Q: What surface does this minibinder cover on its target, a HEPN domain-containing protein from Paenibacillus?

The target is: MVEIKERLLVLKMHEDVCYSICLYMLQCETMACEAAKAALYNLMKCDSFFVEDSHTKSILLRKESMKCALQLVKLKS

The starting binder is: SSKLEIVVKQILVVIANPNLSKAEKREAIRKLVKPLQAQGLEVLARHPGLTEAQKQEIRNQEPIQVEEFVDIVEEELM

A: It covers a mostly helical surface, where leucine, methionine, valine and tyrosine side chains lie alongside lysine and arginine. All structures and binding outcomes here are computed predictions, not measurements.

Q: I'll call the best design so far the parent. In binder helix 3, Ile72 rests against target Lys63, Met66 and Lys67. What does I72N do?

A: It makes a poorer predicted binder, with no reliable placement on the target. Asparagine probably cannot replace isoleucine's nonpolar contact with methionine and the hydrocarbon stems of the lysines.

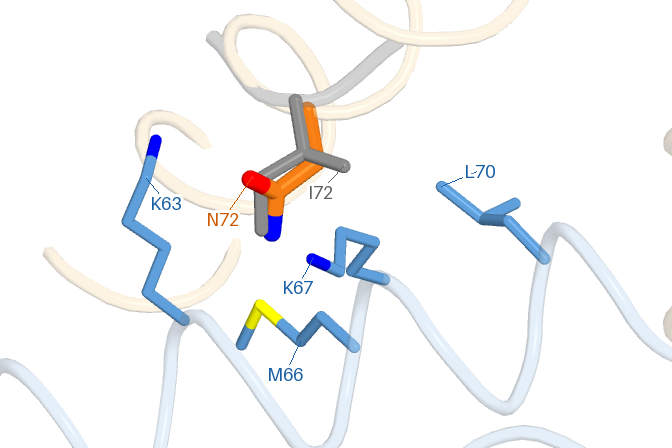
I72N is shown with the old side chain gray, the new one orange, and target Lys63, Met66, Lys67 and Leu70 blue. The close-ups each come from a single predicted structure, whose polar contacts are dashed; the text counts only contacts that most of the models share.

Q: Gln37, in binder helix 2, only grazes target Tyr24. What about Q37M?

A: This variant is a far better predicted binder and becomes the parent. Methionine settles against target Tyr24 and Met25, while binder Ser2 gains contact with target Leu26. A flexible, nonpolar chain likely suits this hydrophobic patch better than an amide does.

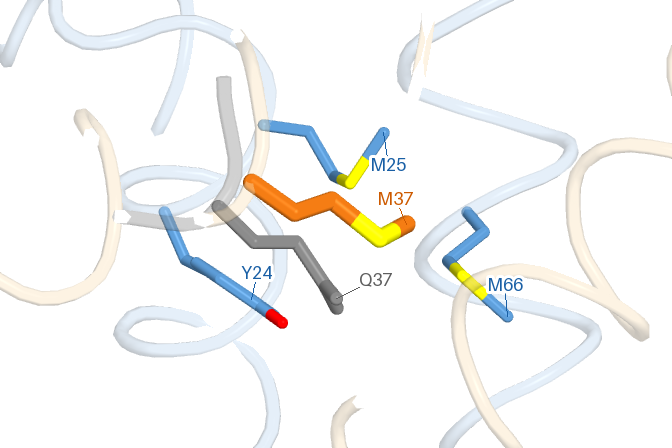
Q37M is shown with target Tyr24, Met25 and Met66.

Q: Binder Phe69, in helix 3, lies against target Met25, Met66 and Leu70. How does F69G fare?

A: The predicted binder is poorer. Glycine only brushes target Met66, and new contacts elsewhere with target His55 and Ile59 do not compensate. Removing the ring probably leaves a hollow, and glycine may also loosen the helix.

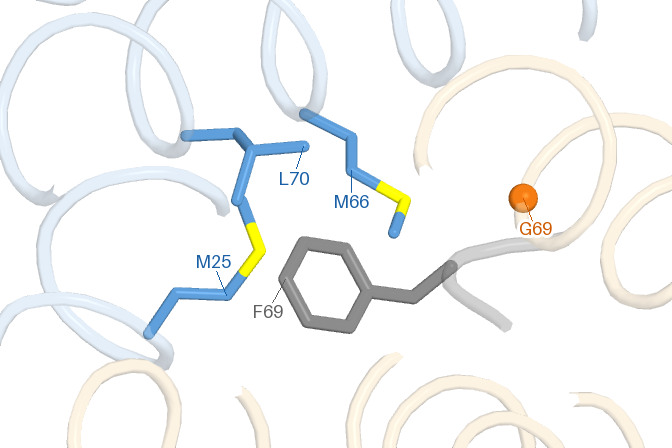
F69G is shown with target Met25, Met66 and Leu70.

Q: Further along that helix, Leu77 touches target Lys74. What happens with L77I?

A: It gives a poorer predicted binder, although isoleucine reaches target Leu70 as well as Lys74. The contacts don't explain this; branching next to the backbone may suit the helix less.

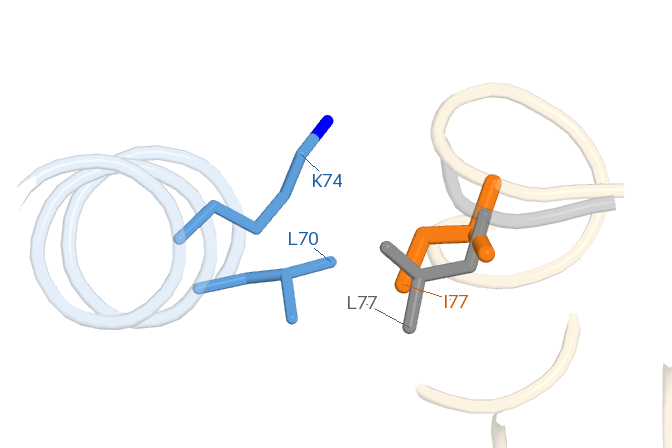
L77I is shown with target Leu70 and Lys74.

Q: Gly49 sits in a binder loop without lasting target contact. And G49S?

A: Predicted binding is about the same, so the parent keeps glycine. Serine meets target Asp16 and binder His47 hydrogen-bonds to target Ser20, with no evident benefit.

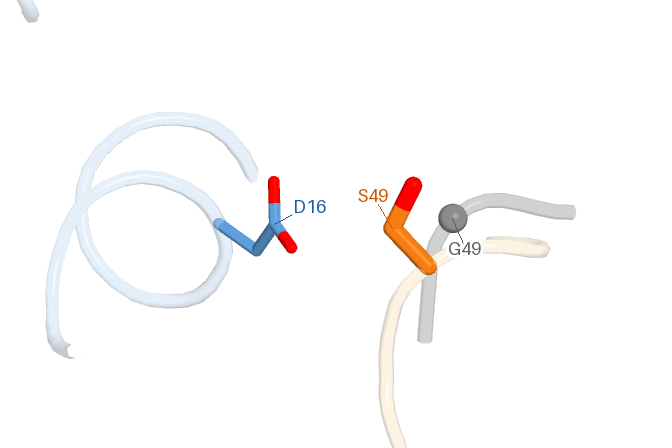
G49S is shown with target Asp16.

Q: What if F69D puts a charge where the binder's ring meets target Met25, Met66 and Leu70?

A: The result is a poorer predicted binder. Aspartate forms a salt bridge with target Arg62 and still touches Met66, but loses Met25 and Leu70. The charge pair apparently cannot repay the lost hydrophobic packing.

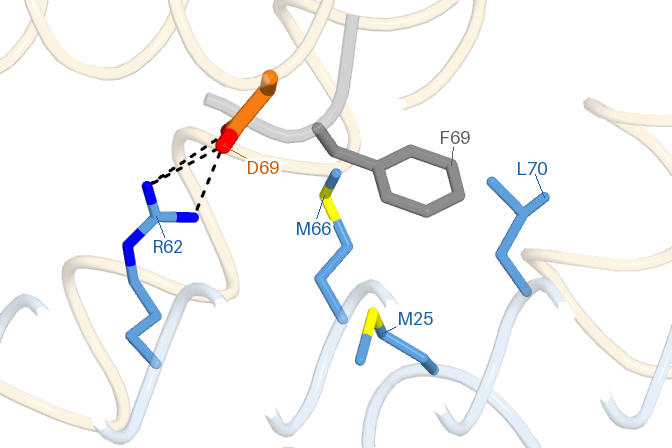
F69D is shown with target Met25, Arg62, Met66 and Leu70.

Q: His47, in binder helix 2, leans on target Leu23. How does H47K compare?

A: It is a better predicted binder, making the parent Q37M/H47K. Lysine has no consistent target contact in this variant, so the contacts leave the gain unexplained.

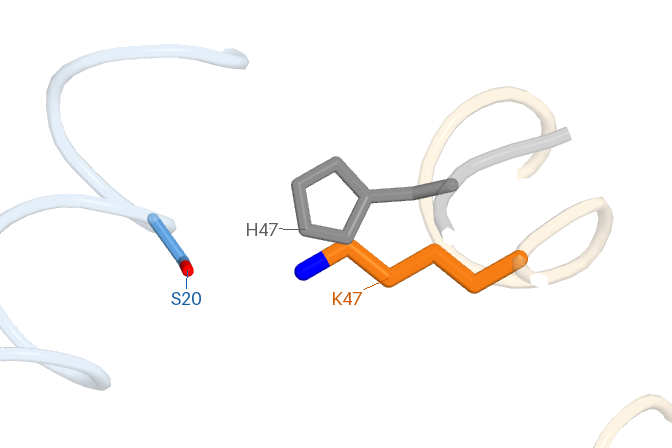
H47K is shown with target Ser20, the old binder overlaid on the new pose.

Q: In binder helix 1, Glu5 touches target Val73. Does reversing its charge with E5K matter?

A: Predicted binding hardly changes, and the mutation is not kept. Lysine touches target Val73 and Ser77, while binder Lys3 loses target Gln27. Charge seems unimportant here.

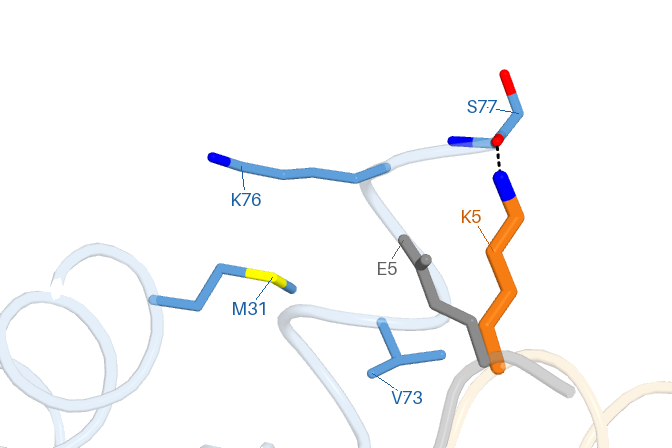
E5K is shown with target Met31, Val73, Lys76 and Ser77.

Q: In this parent, binder Met37 rests on target Met25. What does M37F give?

A: A comparable predicted binder, so methionine stays. The ring contacts target Tyr24, Met25 and Met66, suggesting that the patch accepts an aromatic group without rewarding the extra bulk.

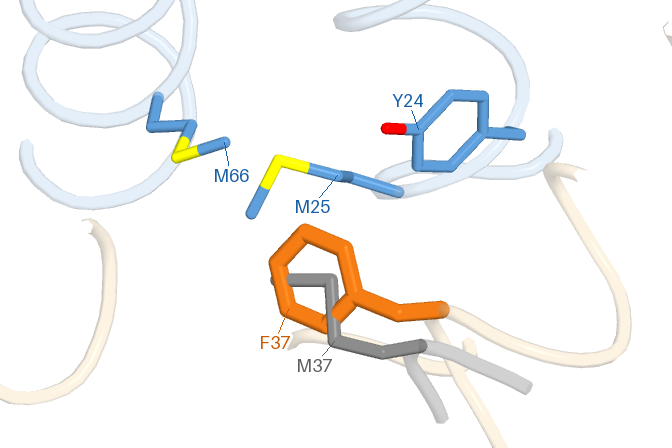
M37F is shown with target Tyr24, Met25 and Met66.

Q: And F69L, replacing the binder's ring against target Met25, Met66 and Leu70 with leucine?

A: That variant is a poorer predicted binder. Leucine reaches the same target residues but probably fills the space between them less fully. Being hydrophobic does not appear to be enough.

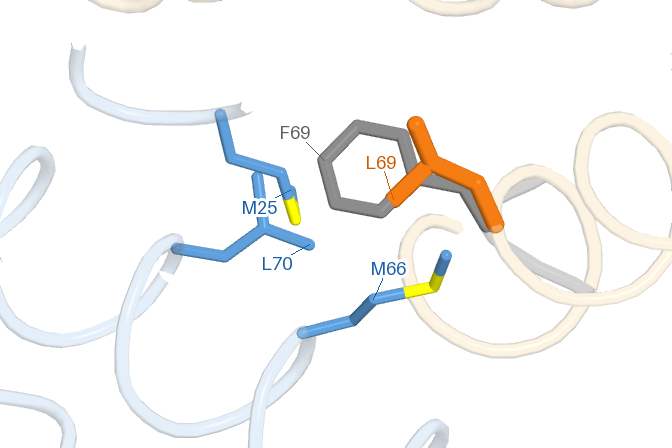
F69L is shown with target Met25, Met66 and Leu70.

Q: Glu76, in binder helix 3, contacts target Lys67, Leu70 and Gln71, with a hydrogen bond to Gln71 and a backbone one to Lys74. What about E76L?

A: A poorer predicted binder results. Leucine keeps the packing and the backbone bond but loses the hydrogen bond to target Gln71. These partly polar surroundings likely favor a carboxylate.

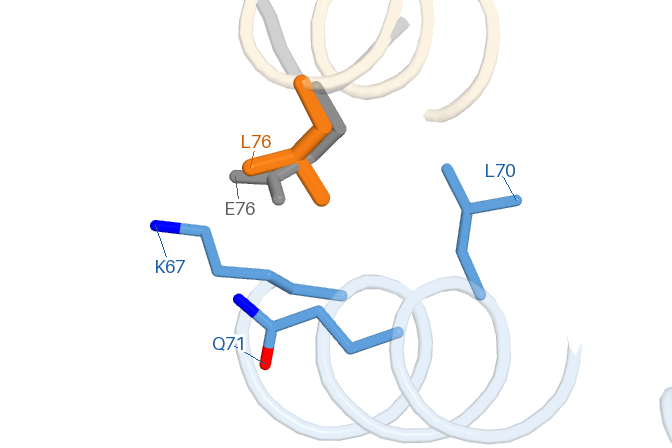
E76L is shown with target Lys67, Leu70 and Gln71.

Q: What follows from M37E, at the binder methionine that touches target Met25?

A: The predicted binder is far poorer, and its position on the target becomes uncertain. Burying a charge against this hydrophobic patch would probably be costly, since glutamate must shed its surrounding water.

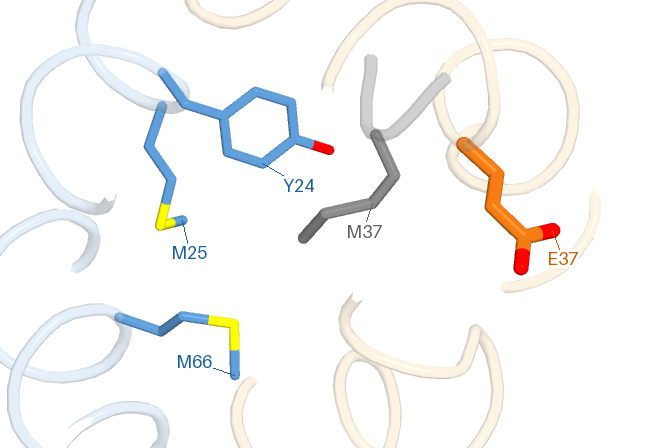
M37E is shown with target Tyr24, Met25 and Met66.

Q: Back at binder Glu5, beside target Val73, how does E5R do?

A: It is roughly level with the parent as a predicted binder, and glutamate stays. Arginine still touches target Val73. Glutamate, lysine and arginine all have hydrocarbon stems, which may be all this contact needs.

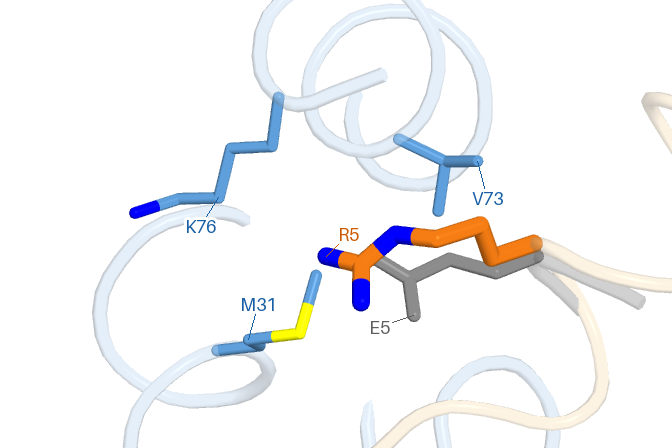
E5R is shown with target Met31, Val73 and Lys76.

Q: Leu41, in binder helix 2, just brushes target Tyr24. What is the effect of L41W?

A: It yields a poorer predicted binder. Tryptophan also only skims that tyrosine, so its bulk adds little interface. The contacts give no clear cause, though crowding within the binder is possible.

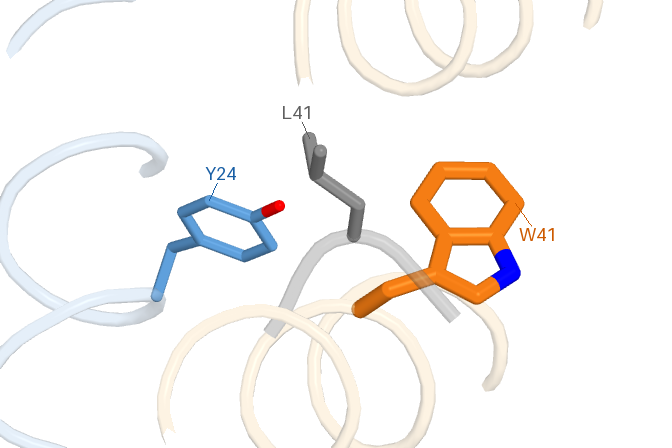
L41W is shown with target Tyr24.

Q: How about I72Q, where the binder's isoleucine meets target Lys63, Met66 and Lys67?

A: This is a far poorer predicted binder, with no dependable bound arrangement. Both asparagine and the longer glutamine fall short, which suggests that polarity is the problem more than reach.

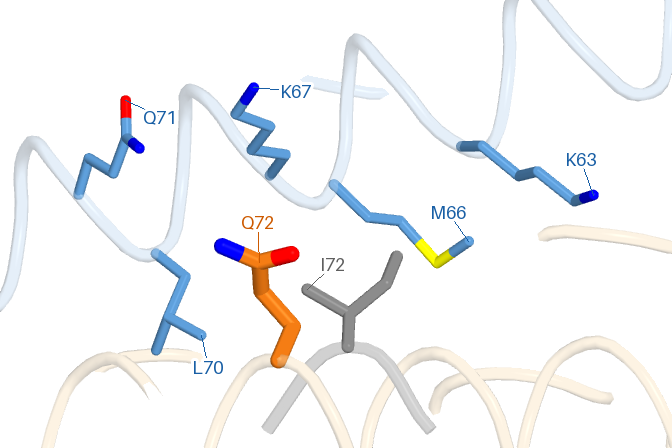
I72Q is shown with target Lys63, Met66, Lys67, Leu70 and Gln71.

Q: Pro48, in binder helix 2, makes no persistent target contact. What does P48Y do?

A: It produces a better predicted binder and joins Q37M/H47K in the parent. Tyrosine only grazes target Tyr19 and Ser20, but backbone hydrogen bonds appear from binder Lys3 to target Leu26 and from binder Leu36 to target Gln27. The benefit may be indirect, with the removal of proline letting the binder settle differently.

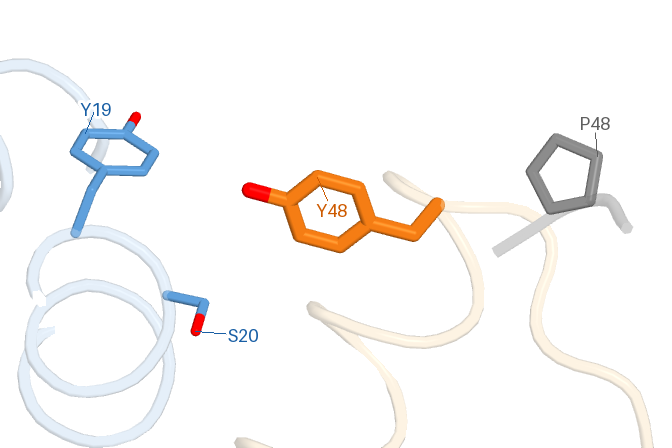
P48Y is shown with target Tyr19 and Ser20, the old binder overlaid on the new pose.

Q: Binder Met37 now lies against target Tyr24 and Met25. What about M37I?

A: That makes a far poorer predicted binder. Isoleucine loses both contacts and scarcely reaches target Met66, while binder Lys3 and Leu4 lose their contacts with target Leu26. A shorter chain branched near the backbone probably fits the patch badly.

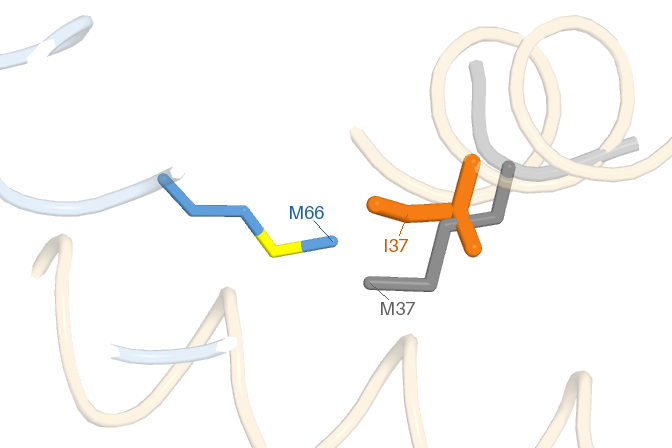
M37I is shown with target Met66, the old binder overlaid on the new pose.

Q: Leu4, in binder helix 1, nestles among target Met25, Leu26, Ala69 and Val73. How does L4H fare?

A: As a predicted binder it is far poorer. Histidine hydrogen-bonds to the backbone of target Leu26 and touches Leu26, Met31 and Val73, but gives up Met25 and Ala69. Binder Lys3 also loses its backbone bond. A polar ring seems ill suited to this nonpolar site.

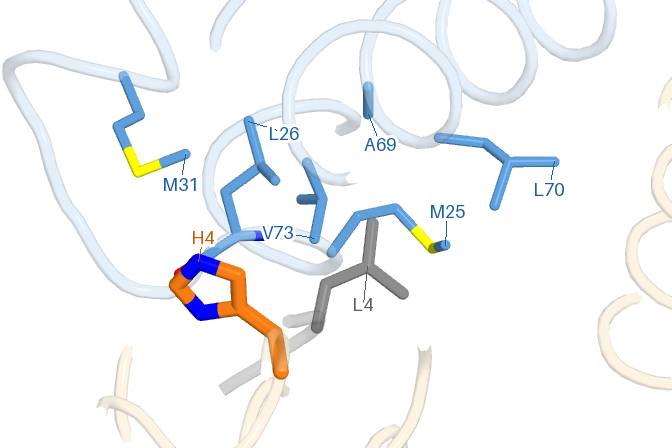
L4H is shown with target Met25, Leu26, Met31, Ala69, Leu70 and Val73.

Q: And M37L, at the binder's contact with target Tyr24 and Met25?

A: The variant is a poorer predicted binder. Leucine keeps both contacts, so the difference may lie in fit: its forked end may sit less snugly than a flexible methionine or a flat phenylalanine.

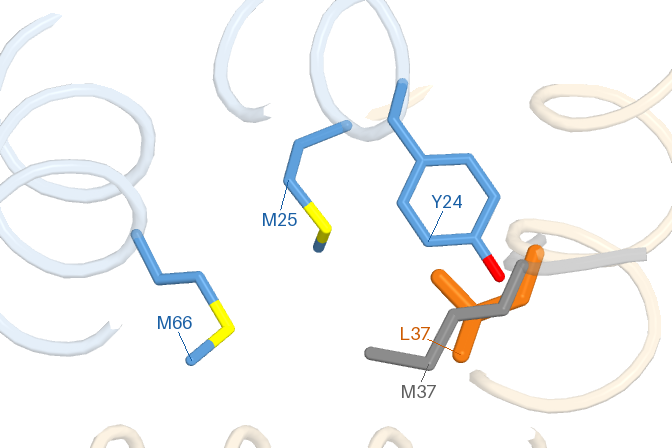
M37L is shown with target Tyr24, Met25 and Met66.

Q: Which design comes out best overall?

A: Q37M/H47K/P48Y, a far better predicted binder than the start, with a confidently modelled interface. In this complex, binder Lys47 does reach the target, touching Leu23 and forming a salt bridge with Glu29.

Its sequence is: SSKLEIVVKQILVVIANPNLSKAEKREAIRKLVKPLMAQGLEVLARKYGLTEAQKQEIRNQEPIQVEEFVDIVEEELM

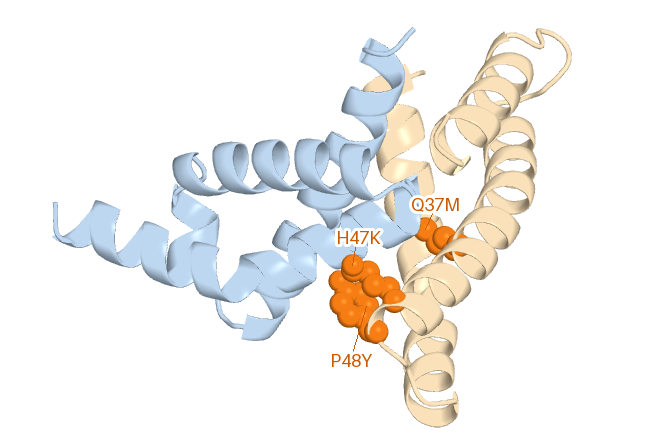
The final complex is shown with the target pale blue, the binder pale orange, and side chains that differ from the start as orange spheres.

Q: So what does this target want from a binder?

A: The predictions favor well-fitted hydrophobic side chains around target Tyr24, Met25 and Met66. On the binder, that means leucine at 4, methionine or phenylalanine at 37, phenylalanine at 69 and isoleucine at 72. Around that core, they favor binder Lys47, Tyr48, Glu76 and Leu77, while position 5 accepts either charge.

They disfavor polar or charged residues in the core, even when a hydrogen bond or salt bridge forms. They also count against shrinking binder position 69, placing tryptophan at 41, and treating isoleucine or leucine as equivalent to methionine at 37.